The target was the tail terminator protein.

Target sequence: MTASVLMERLKADSTLFTTLEVAGHVYDLMDLSINSKGRPRHDGPFVVFNWQESTIFSQTYTGMRNGIPKAPRTLQIWVHFPWDISTDYDDLNRILNRIDQIFAGLEHQTGTDGQRVTMVRTAGRSSNLLDEGYKTIARHATYGVLYDENAPGIG

Starting binder sequence: HPPPPYSVPPELLAKMKAEAESGKPPTNSAKELQKYFVLAVKYYEEVLKYSDDDEEIKEAKEIALFFGAAVDRAEAAENQ

The predicted pose of the binder on its target:
């Protein structure tokens, strides 16, 4: 299975796993497995990547004048805590803060999907939310993901 | 010892458990431990997908937690 470097770095972060209790529950929305309680995890926080629909422009003739075409893509990351465990949004904020730190360190990195990410830019966070479907408190953050050299898609 | 892609060498785990129990600083670099942490997490993810054995799931999670804490301790020691 291939993954973006963003997903790989979150899964490789020992602080998210141990201290922030995410415990490896980092999912792509397209790959979710739902348990008997109607959510991917029932005993702690979990993180979901939602790659936004975006237009990815070919820059073969215009962007190549500058020598390095770049293809931005938008990533929305949701952090959830089952509300029967926590109703304290600071629990979500600590996870989001760590994710921001991890992404701030990404420069010119390639994931197993073969896509080289130039950098990641933060684009804001939602308000404090309730997800009635998952029965969680939730908050999401949005990121602009810039790619090197004609790498427009994330698989 | 067969080389499954998602398992950590048992002798390394035993060595590191003994080091933790004795209070000794880690003898492996944080970068080396990071690699084993990633393997332990991948194994735990596979166990979550296919196993309905709660003890197997718990054991895999505890191994990943152990290596995660070991990475954090090694990083702290290297930054002193």
């Amino acid at each position: 299975m291939t993954a973006s470097v963003l997903m790989e770095r979150l899964k490789a972060d020992s602080t998210l796993f141990t201290t922030l209790e995410v415990a490896g529950h980092v999912y792509d929305l397209m790959d979710l497995s739902i348990n008997s309680k109607g959510r991917p995890r029932h005993d702690g926080p979990f993180v979901v990547f939602n790659w936004q629909e975006s237009t990815i422009f070919s820059q073969t003739y215009t962007g190549m004048r500058n020598g390095i075409p770049k293809a931005p893509r938008t990533l929305q990351i949701w952090v959830h805590f089952p509300w029967d465990i926590s109703t304290d949004y600071d629990d979500l904020n600590r996870i989001l803060n760590r994710i921001d730190q991890i992404f701030a360190g990404l420069e010119h990195q390639t994931g197993t999907d073969g896509q080289r990410v130039t950098m990641v830019r933060t684009a804001g966070r939602s308000s404090n939310l309730l997800d009635e479907g998952y029965k969680t408190i939730a908050r999401h953050a949005t990121y602009g993901v810039l790619y090197d050299e004609n790498a427009p898609g994330i698989g | 010892h067969p080389p499954p892609p998602y398992s950590v060498p048992p002798e390394l785990l035993a060595k590191m458990k003994a080091e933790a129990e004795s209070g000794k600083p880690p003898t492996n670099s944080a970068k080396e431990l990071q690699k084993y942490f990633v393997l332990a997490v991948k194994y735990y993810e596979e166990v979550l997908k296919y196993s309905d054995d709660d003890e197997e799931i718990k054991e895999a999670k505890e191994i990943a937690l152990f290596f995660g804490a070991a990475v954090d301790r090694a990083e702290a020691a290297e930054n002193q």

All structures and binding changes described here came from a computational model's assessment of predicted interfaces, and none was measured.

The first step changed the binder's phenylalanine 37 to asparagine. From the second helix, Phe37 had packed against the target's Ala12, Asp13, Ser14 and Phe17. With this substitution, interaction with the target was predicted to be strongly disfavoured. The variant could not be placed with confidence, probably because a small polar amide could not cover the patch that the ring had occupied.

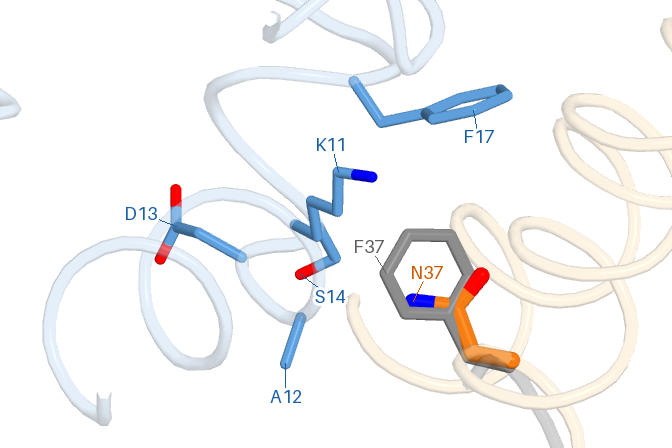
Phenylalanine 37 to asparagine, laid onto the earlier pose, with the old side chain in gray, the new one in orange, and target residues Lys11 to Ser14 and Phe17 in blue. In every panel, a dashed line is a polar contact in that particular model; a bond that most other predictions lack is treated as absent in the text.

The second step changed phenylalanine 37 to tryptophan, alanine 64 to proline and aspartate 72 to serine. In the binder's third helix, Ala64 had rested on the target's Phe17, and Asp72 had hydrogen-bonded to its Ser14. The takeaway was that predicted binding deteriorated sharply, and no reliable pose emerged. Proline within a helix was an obvious suspect, though the larger ring or the loss of the carboxylate could also have been responsible.

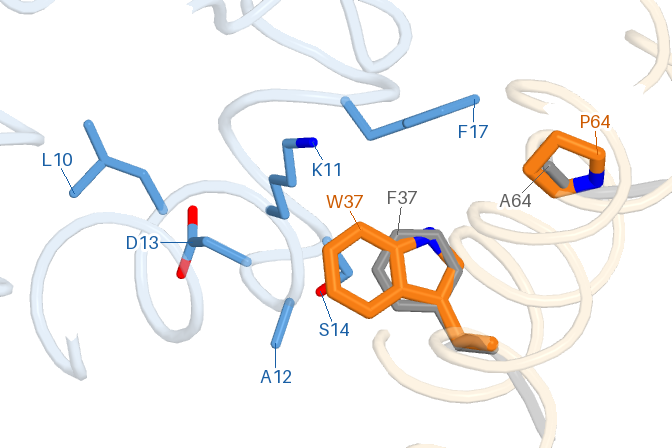
Phenylalanine 37 to tryptophan and alanine 64 to proline, overlaid on the earlier pose near target residues Leu10 to Ser14 and Phe17.

Next came alanine 64 to valine, leucine 65 to histidine and glycine 68 to alanine. Like Ala64, Leu65 had packed on the target's Phe17, and it also reached Thr18, while Gly68 only grazed Ser14 and Thr18. Scoring suggested much poorer binding, with no trustworthy placement. Added bulk or polarity may have spoiled this face of the helix, but the three effects could not be separated.

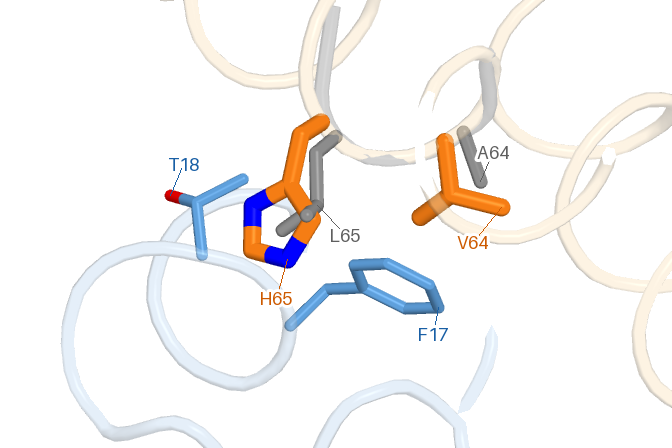
Leucine 65 to histidine and alanine 64 to valine, superimposed on the earlier pose beside the target's Phe17 and Thr18.

The fourth step changed only alanine 64 to glycine, removing the methyl group that had met the target's Phe17. The variant was classed as strongly affinity-reducing in the prediction, and its position on the target was uncertain. In this background, the small hydrophobic contact, or alanine's support of the helix, may have been hard to spare.

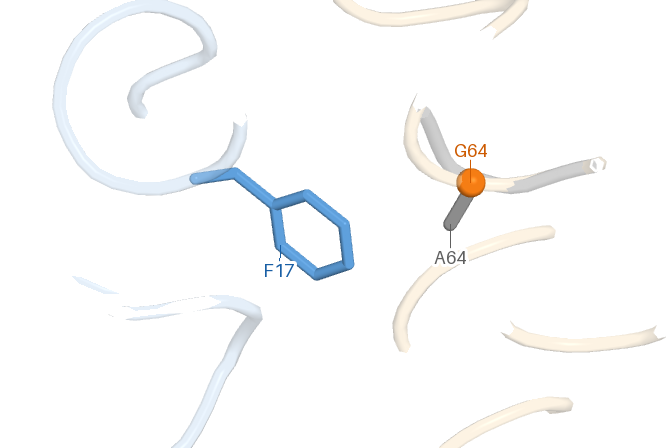
Alanine 64 to glycine, laid onto the earlier pose next to the target's Phe17.

The fifth step combined glutamine 34 to valine, phenylalanine 37 to threonine and leucine 65 to methionine. Gln34 had hydrogen-bonded to the backbone of the target's Ala12, and the other two had shared its Phe17. Predicted affinity turned out far lower, and no convincing complex formed. Valine's side chain could not make that hydrogen bond and threonine offered much less surface than a ring, so either might have accounted for the loss.

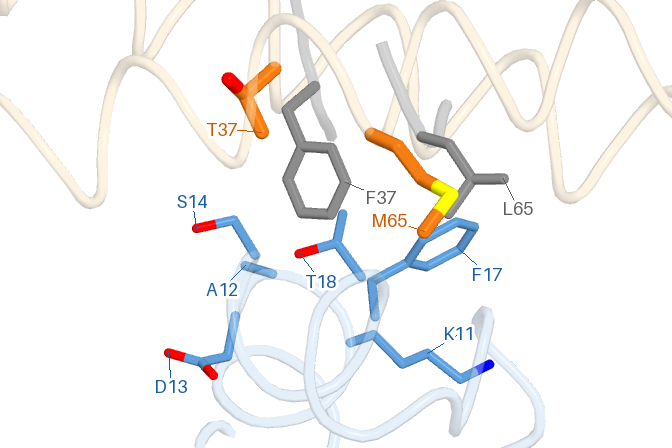
Phenylalanine 37 to threonine and leucine 65 to methionine on the earlier pose, with target residues Lys11 to Ser14, Phe17 and Thr18.

Then came phenylalanine 37 to arginine, valine 38 to alanine and lysine 49 to arginine. Val38 had joined Phe37 against the target's Ala12, whereas Lys49 had no consistent partner. Introduced into the starting design, these produced a large loss in computed binding and left the pose unresolved. Putting a charge on the patch while trimming the neighbouring valine plausibly weakened the hydrophobic packing.

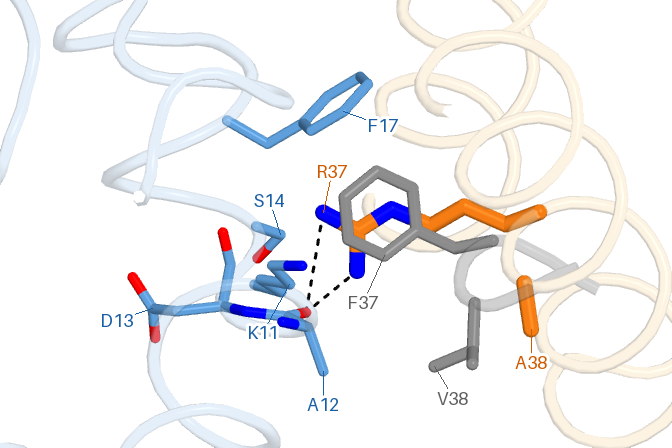
Phenylalanine 37 to arginine and valine 38 to alanine, near the target's Lys11 to Ser14 and Phe17.

The seventh step changed glutamate 45 to tyrosine. This residue of the binder's second helix had lain against the target's Lys11 and formed a salt bridge with it. Under the tyrosine variant, the modelled interaction was heavily disfavoured. There was no dependable pose to inspect, but the likely cause was that a neutral ring could not replace the charge pairing.

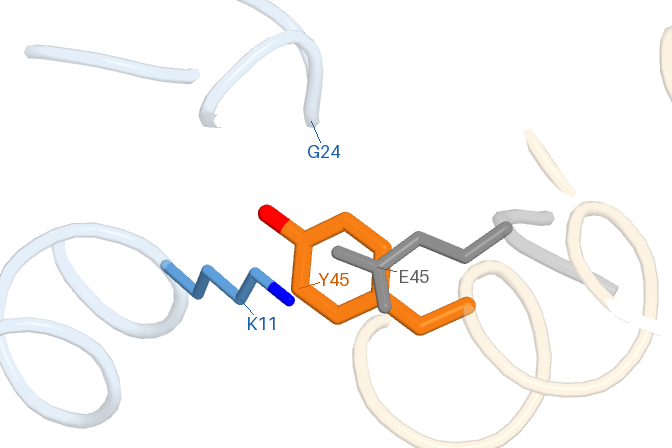
Glutamate 45 to tyrosine, with the target's Lys11 and Gly24.

The eighth step changed phenylalanine 37 to isoleucine, alanine 64 to isoleucine and aspartate 72 to glutamine. The first two had touched the target's Phe17, and the aspartate had bonded to its Ser14. The upshot was a steep fall in predicted binding, without a credible placement. Branched side chains may have fitted poorly around the target's ring, although the change at 72 clouded that reading.

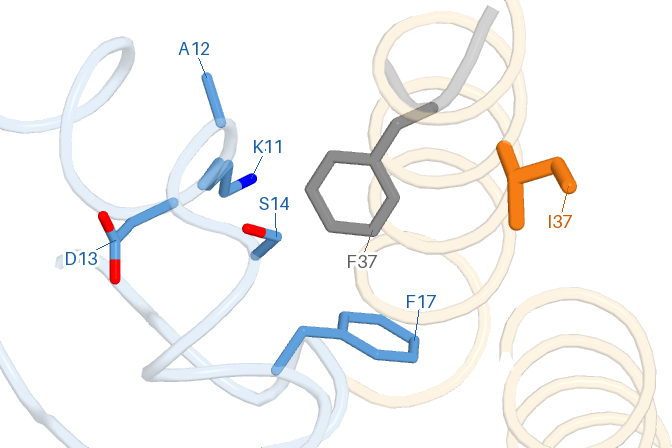
Phenylalanine 37 to isoleucine, overlaid on the earlier pose by target residues Lys11 to Ser14 and Phe17.

The ninth step brought phenylalanine 37 to leucine, glutamate 45 to glutamine and leucine 65 to alanine. The original residues had supplied packing on the target's Phe17 from both helices, along with the salt bridge to its Lys11. Scoring pointed to much poorer binding, and the binder found no well-defined position. Two hydrophobic side chains shrank and a charge vanished together, so no single one could be blamed.

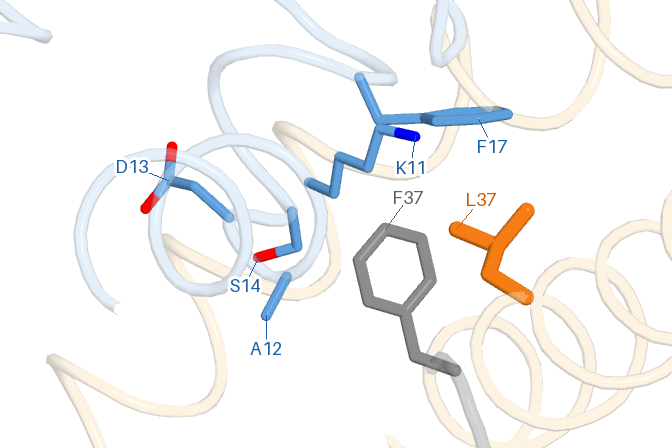
Phenylalanine 37 to leucine, superimposed on the earlier pose with the target's Lys11 to Ser14 and Phe17.

The tenth step changed alanine 69 to lysine, in the binder's third helix, where the alanine had only brushed the target's Thr18. This variant ranked as strongly affinity-enhancing in the prediction and became the best design so far. Lys69 now packed against Thr18. Its long aliphatic stem probably bridged a gap that a methyl group could not, while leaving the charged tip free to face water.

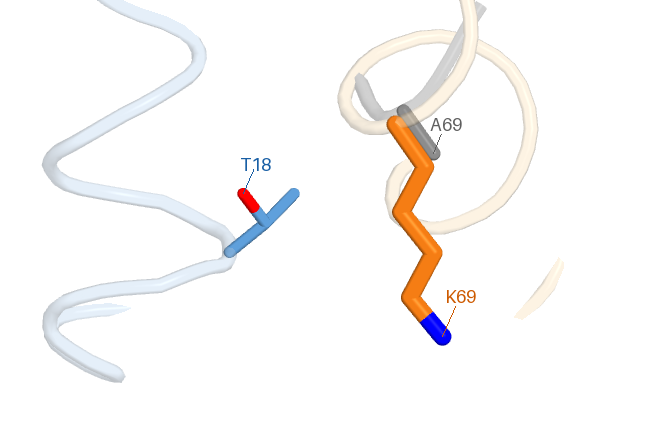
Alanine 69 to lysine, beside the target's Thr18.

With Lys69 carried forward, the next step changed glutamate 19 to glutamine, phenylalanine 67 to tyrosine and glutamate 75 to lysine. None of these binder residues, one in the first helix and two in the third, had made a lasting contact with the target. Computed affinity came out far lower than for the best design so far, with no secure pose. The contacts did not explain this, though an effect on the binder's own fold was possible.

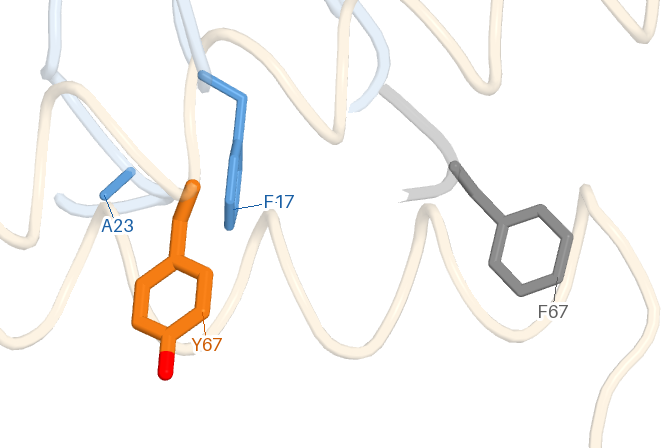
Phenylalanine 67 to tyrosine, laid onto the earlier pose with the target's Phe17 and Ala23.

The twelfth step changed proline 5 to lysine, alanine 64 to glycine and glutamate 75 to lysine. Pro5, in a loop near the binder's N-terminus, and Glu75 had no regular target contact, while Ala64 had packed on the target's Phe17. Added to the best design so far, the three produced a clear gain in predicted binding, and all were kept.

Neither new lysine engaged the target consistently, and Gly64 only skimmed Phe17, but the binder's Tyr44 gained packing on the target's Ala23. The helices may have settled a little differently, though no one substitution could take the credit. Gly64 had fared badly alone in the starting design, and Lys75 had been part of the preceding loss, so their effects apparently depended on the surrounding sequence.

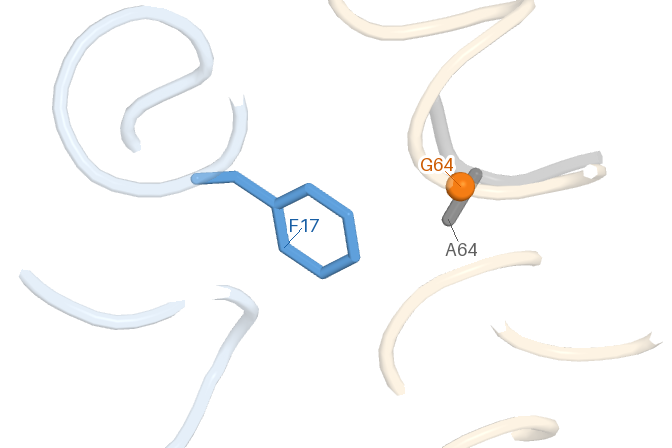
Alanine 64 to glycine, next to the target's Phe17.

From that design, the thirteenth step changed glycine 68 to lysine, at a position that had made only glancing contact with the target's Ser14 and Thr18. The interaction was predicted to be strongly disfavoured, and the variant could not be placed reliably. The third helix probably passed too close to the target here to admit a side chain, which would also fit the earlier variant containing Ala68.

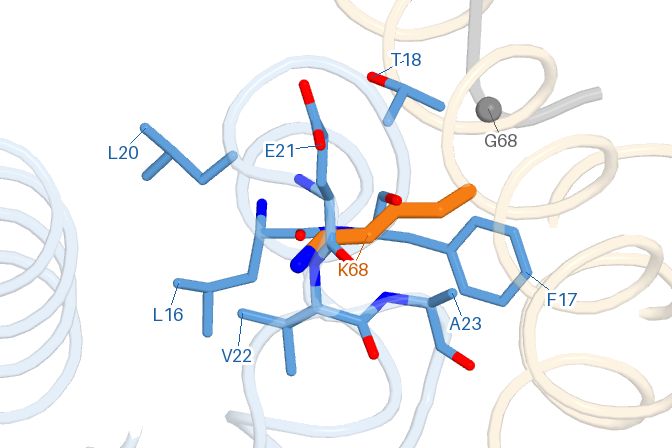
Glycine 68 to lysine, overlaid on the earlier pose with target residues Leu16 to Thr18 and Leu20 to Ala23.

The fourteenth step changed lysine 31 to glutamate, phenylalanine 37 to histidine and lysine 69 to alanine. Lys31, in the second helix, had no stable target contact, Phe37 had covered the target's Ala12 to Ser14 and Phe17, and Lys69 had leaned on its Thr18. The message was that modelled binding deteriorated badly, with the pose left in doubt. Undoing the earlier gain at 69 probably contributed, as may the smaller, more polar ring at 37.

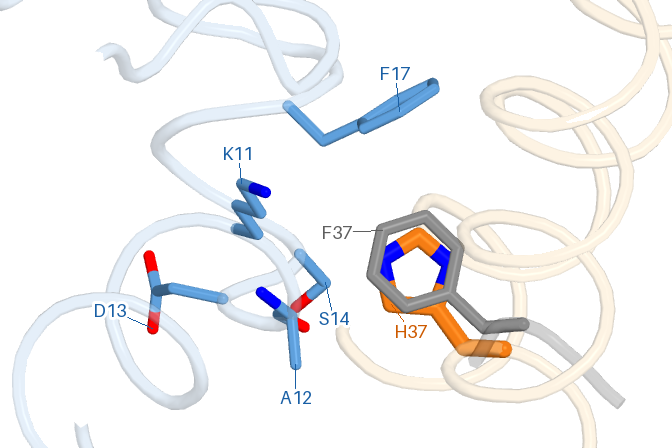
Phenylalanine 37 to histidine, near the target's Lys11 to Ser14 and Phe17.

The fifteenth step changed glutamate 45, the salt-bridge partner of the target's Lys11, to phenylalanine. Scoring indicated far poorer binding than for the best design so far. The new ring packed on the target's Gly24 and His25 and no longer engaged Lys11. Taken with the tyrosine result, this suggested that aromatic packing here was a poor trade for the charge pair.

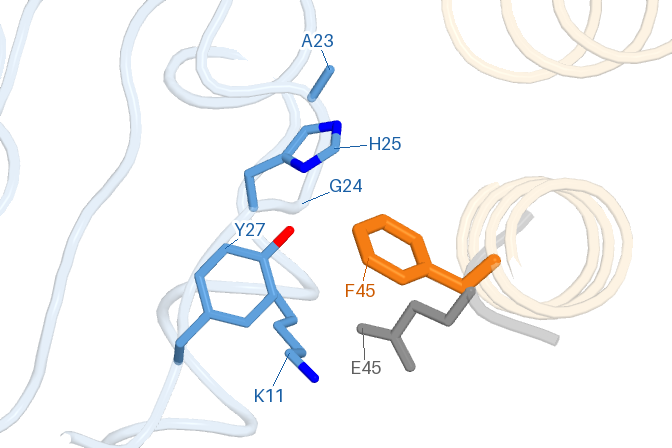
Glutamate 45 to phenylalanine, with the target's Lys11, Ala23, Gly24, His25 and Tyr27.

The sixteenth step combined phenylalanine 37 to leucine, leucine 48 to alanine and lysine 61 to arginine. Phe37 had held its usual patch, Leu48 in the same helix had packed on the target's His25, and Lys61 in the third helix had sat near the like charge of the target's Arg41. The prediction classed the variant as severely affinity-reducing and gave no firm placement. Reduced packing at two sites was a plausible cause, and arginine would not have relieved any repulsion.

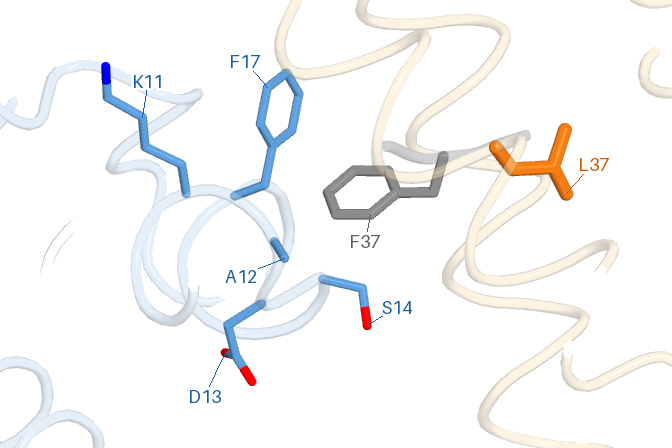
Phenylalanine 37 to leucine, laid onto the earlier pose beside target residues Lys11 to Ser14 and Phe17.

The seventeenth step changed valine 71 to alanine, in the third helix, where the valine had packed against the target's Ser14. Predicted affinity proved much lower, and no confident complex remained. Removing two methyl groups probably left a gap beside the serine or loosened the binder's own packing.

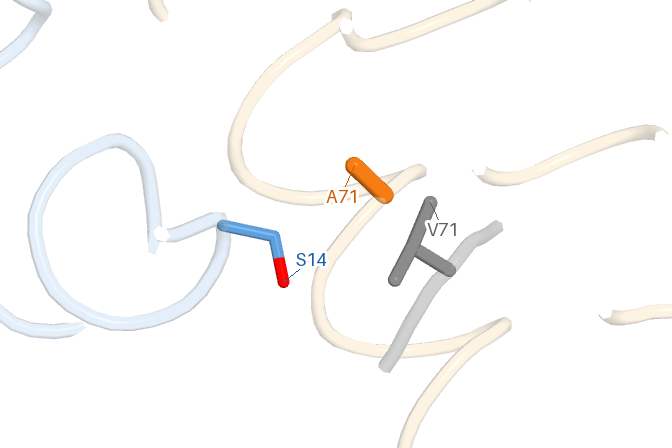
Valine 71 to alanine, superimposed on the earlier pose next to the target's Ser14.

The best design overall was therefore that of the twelfth step, carrying proline 5 to lysine, alanine 64 to glycine, alanine 69 to lysine and glutamate 75 to lysine. It was predicted to bind far better than the starting design, with a confidently modelled interface.

Final binder sequence: HPPPKYSVPPELLAKMKAEAESGKPPTNSAKELQKYFVLAVKYYEEVLKYSDDDEEIKEAKEIGLFFGKAVDRAKAAENQ

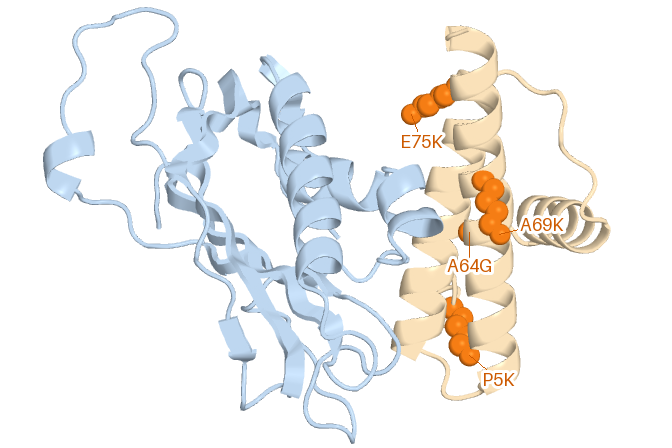
The whole final complex, with the target in pale blue, the binder in pale orange and the side chains that differ from the start as orange spheres.

The predictions favoured a binder that laid two helices over the target's stretch from Lys11 to Thr18. On the binder, Phe37, Val41, Tyr44 and Leu65 made a hydrophobic surround for the target's Phe17, while Val38 covered Ala12 and Val71 covered Ser14. Polar groups completed the fit, with Glu45 pairing with Lys11, Gln34 bonding to the Ala12 backbone, and Asp72 bonding to Ser14, Thr15 and Thr18. At the edge, Tyr44 packed on Ala23 and hydrogen-bonded to His25, which Leu48 also touched.

The clearest preferences in the predictions were for a long side chain such as lysine at binder position 69, an acid at 45, valine over alanine at 71, and glycine at 68. Position 64 seemed to need a small residue, with glycine acceptable only in the later background. Phenylalanine was the safest choice at 37, since every variant replacing it ranked far lower, although only asparagine was tested alone. The changes to avoid were those that thinned the packing around the target's Phe17, crowded the close approach of the third helix, or exchanged the salt bridge to Lys11 for an aromatic ring.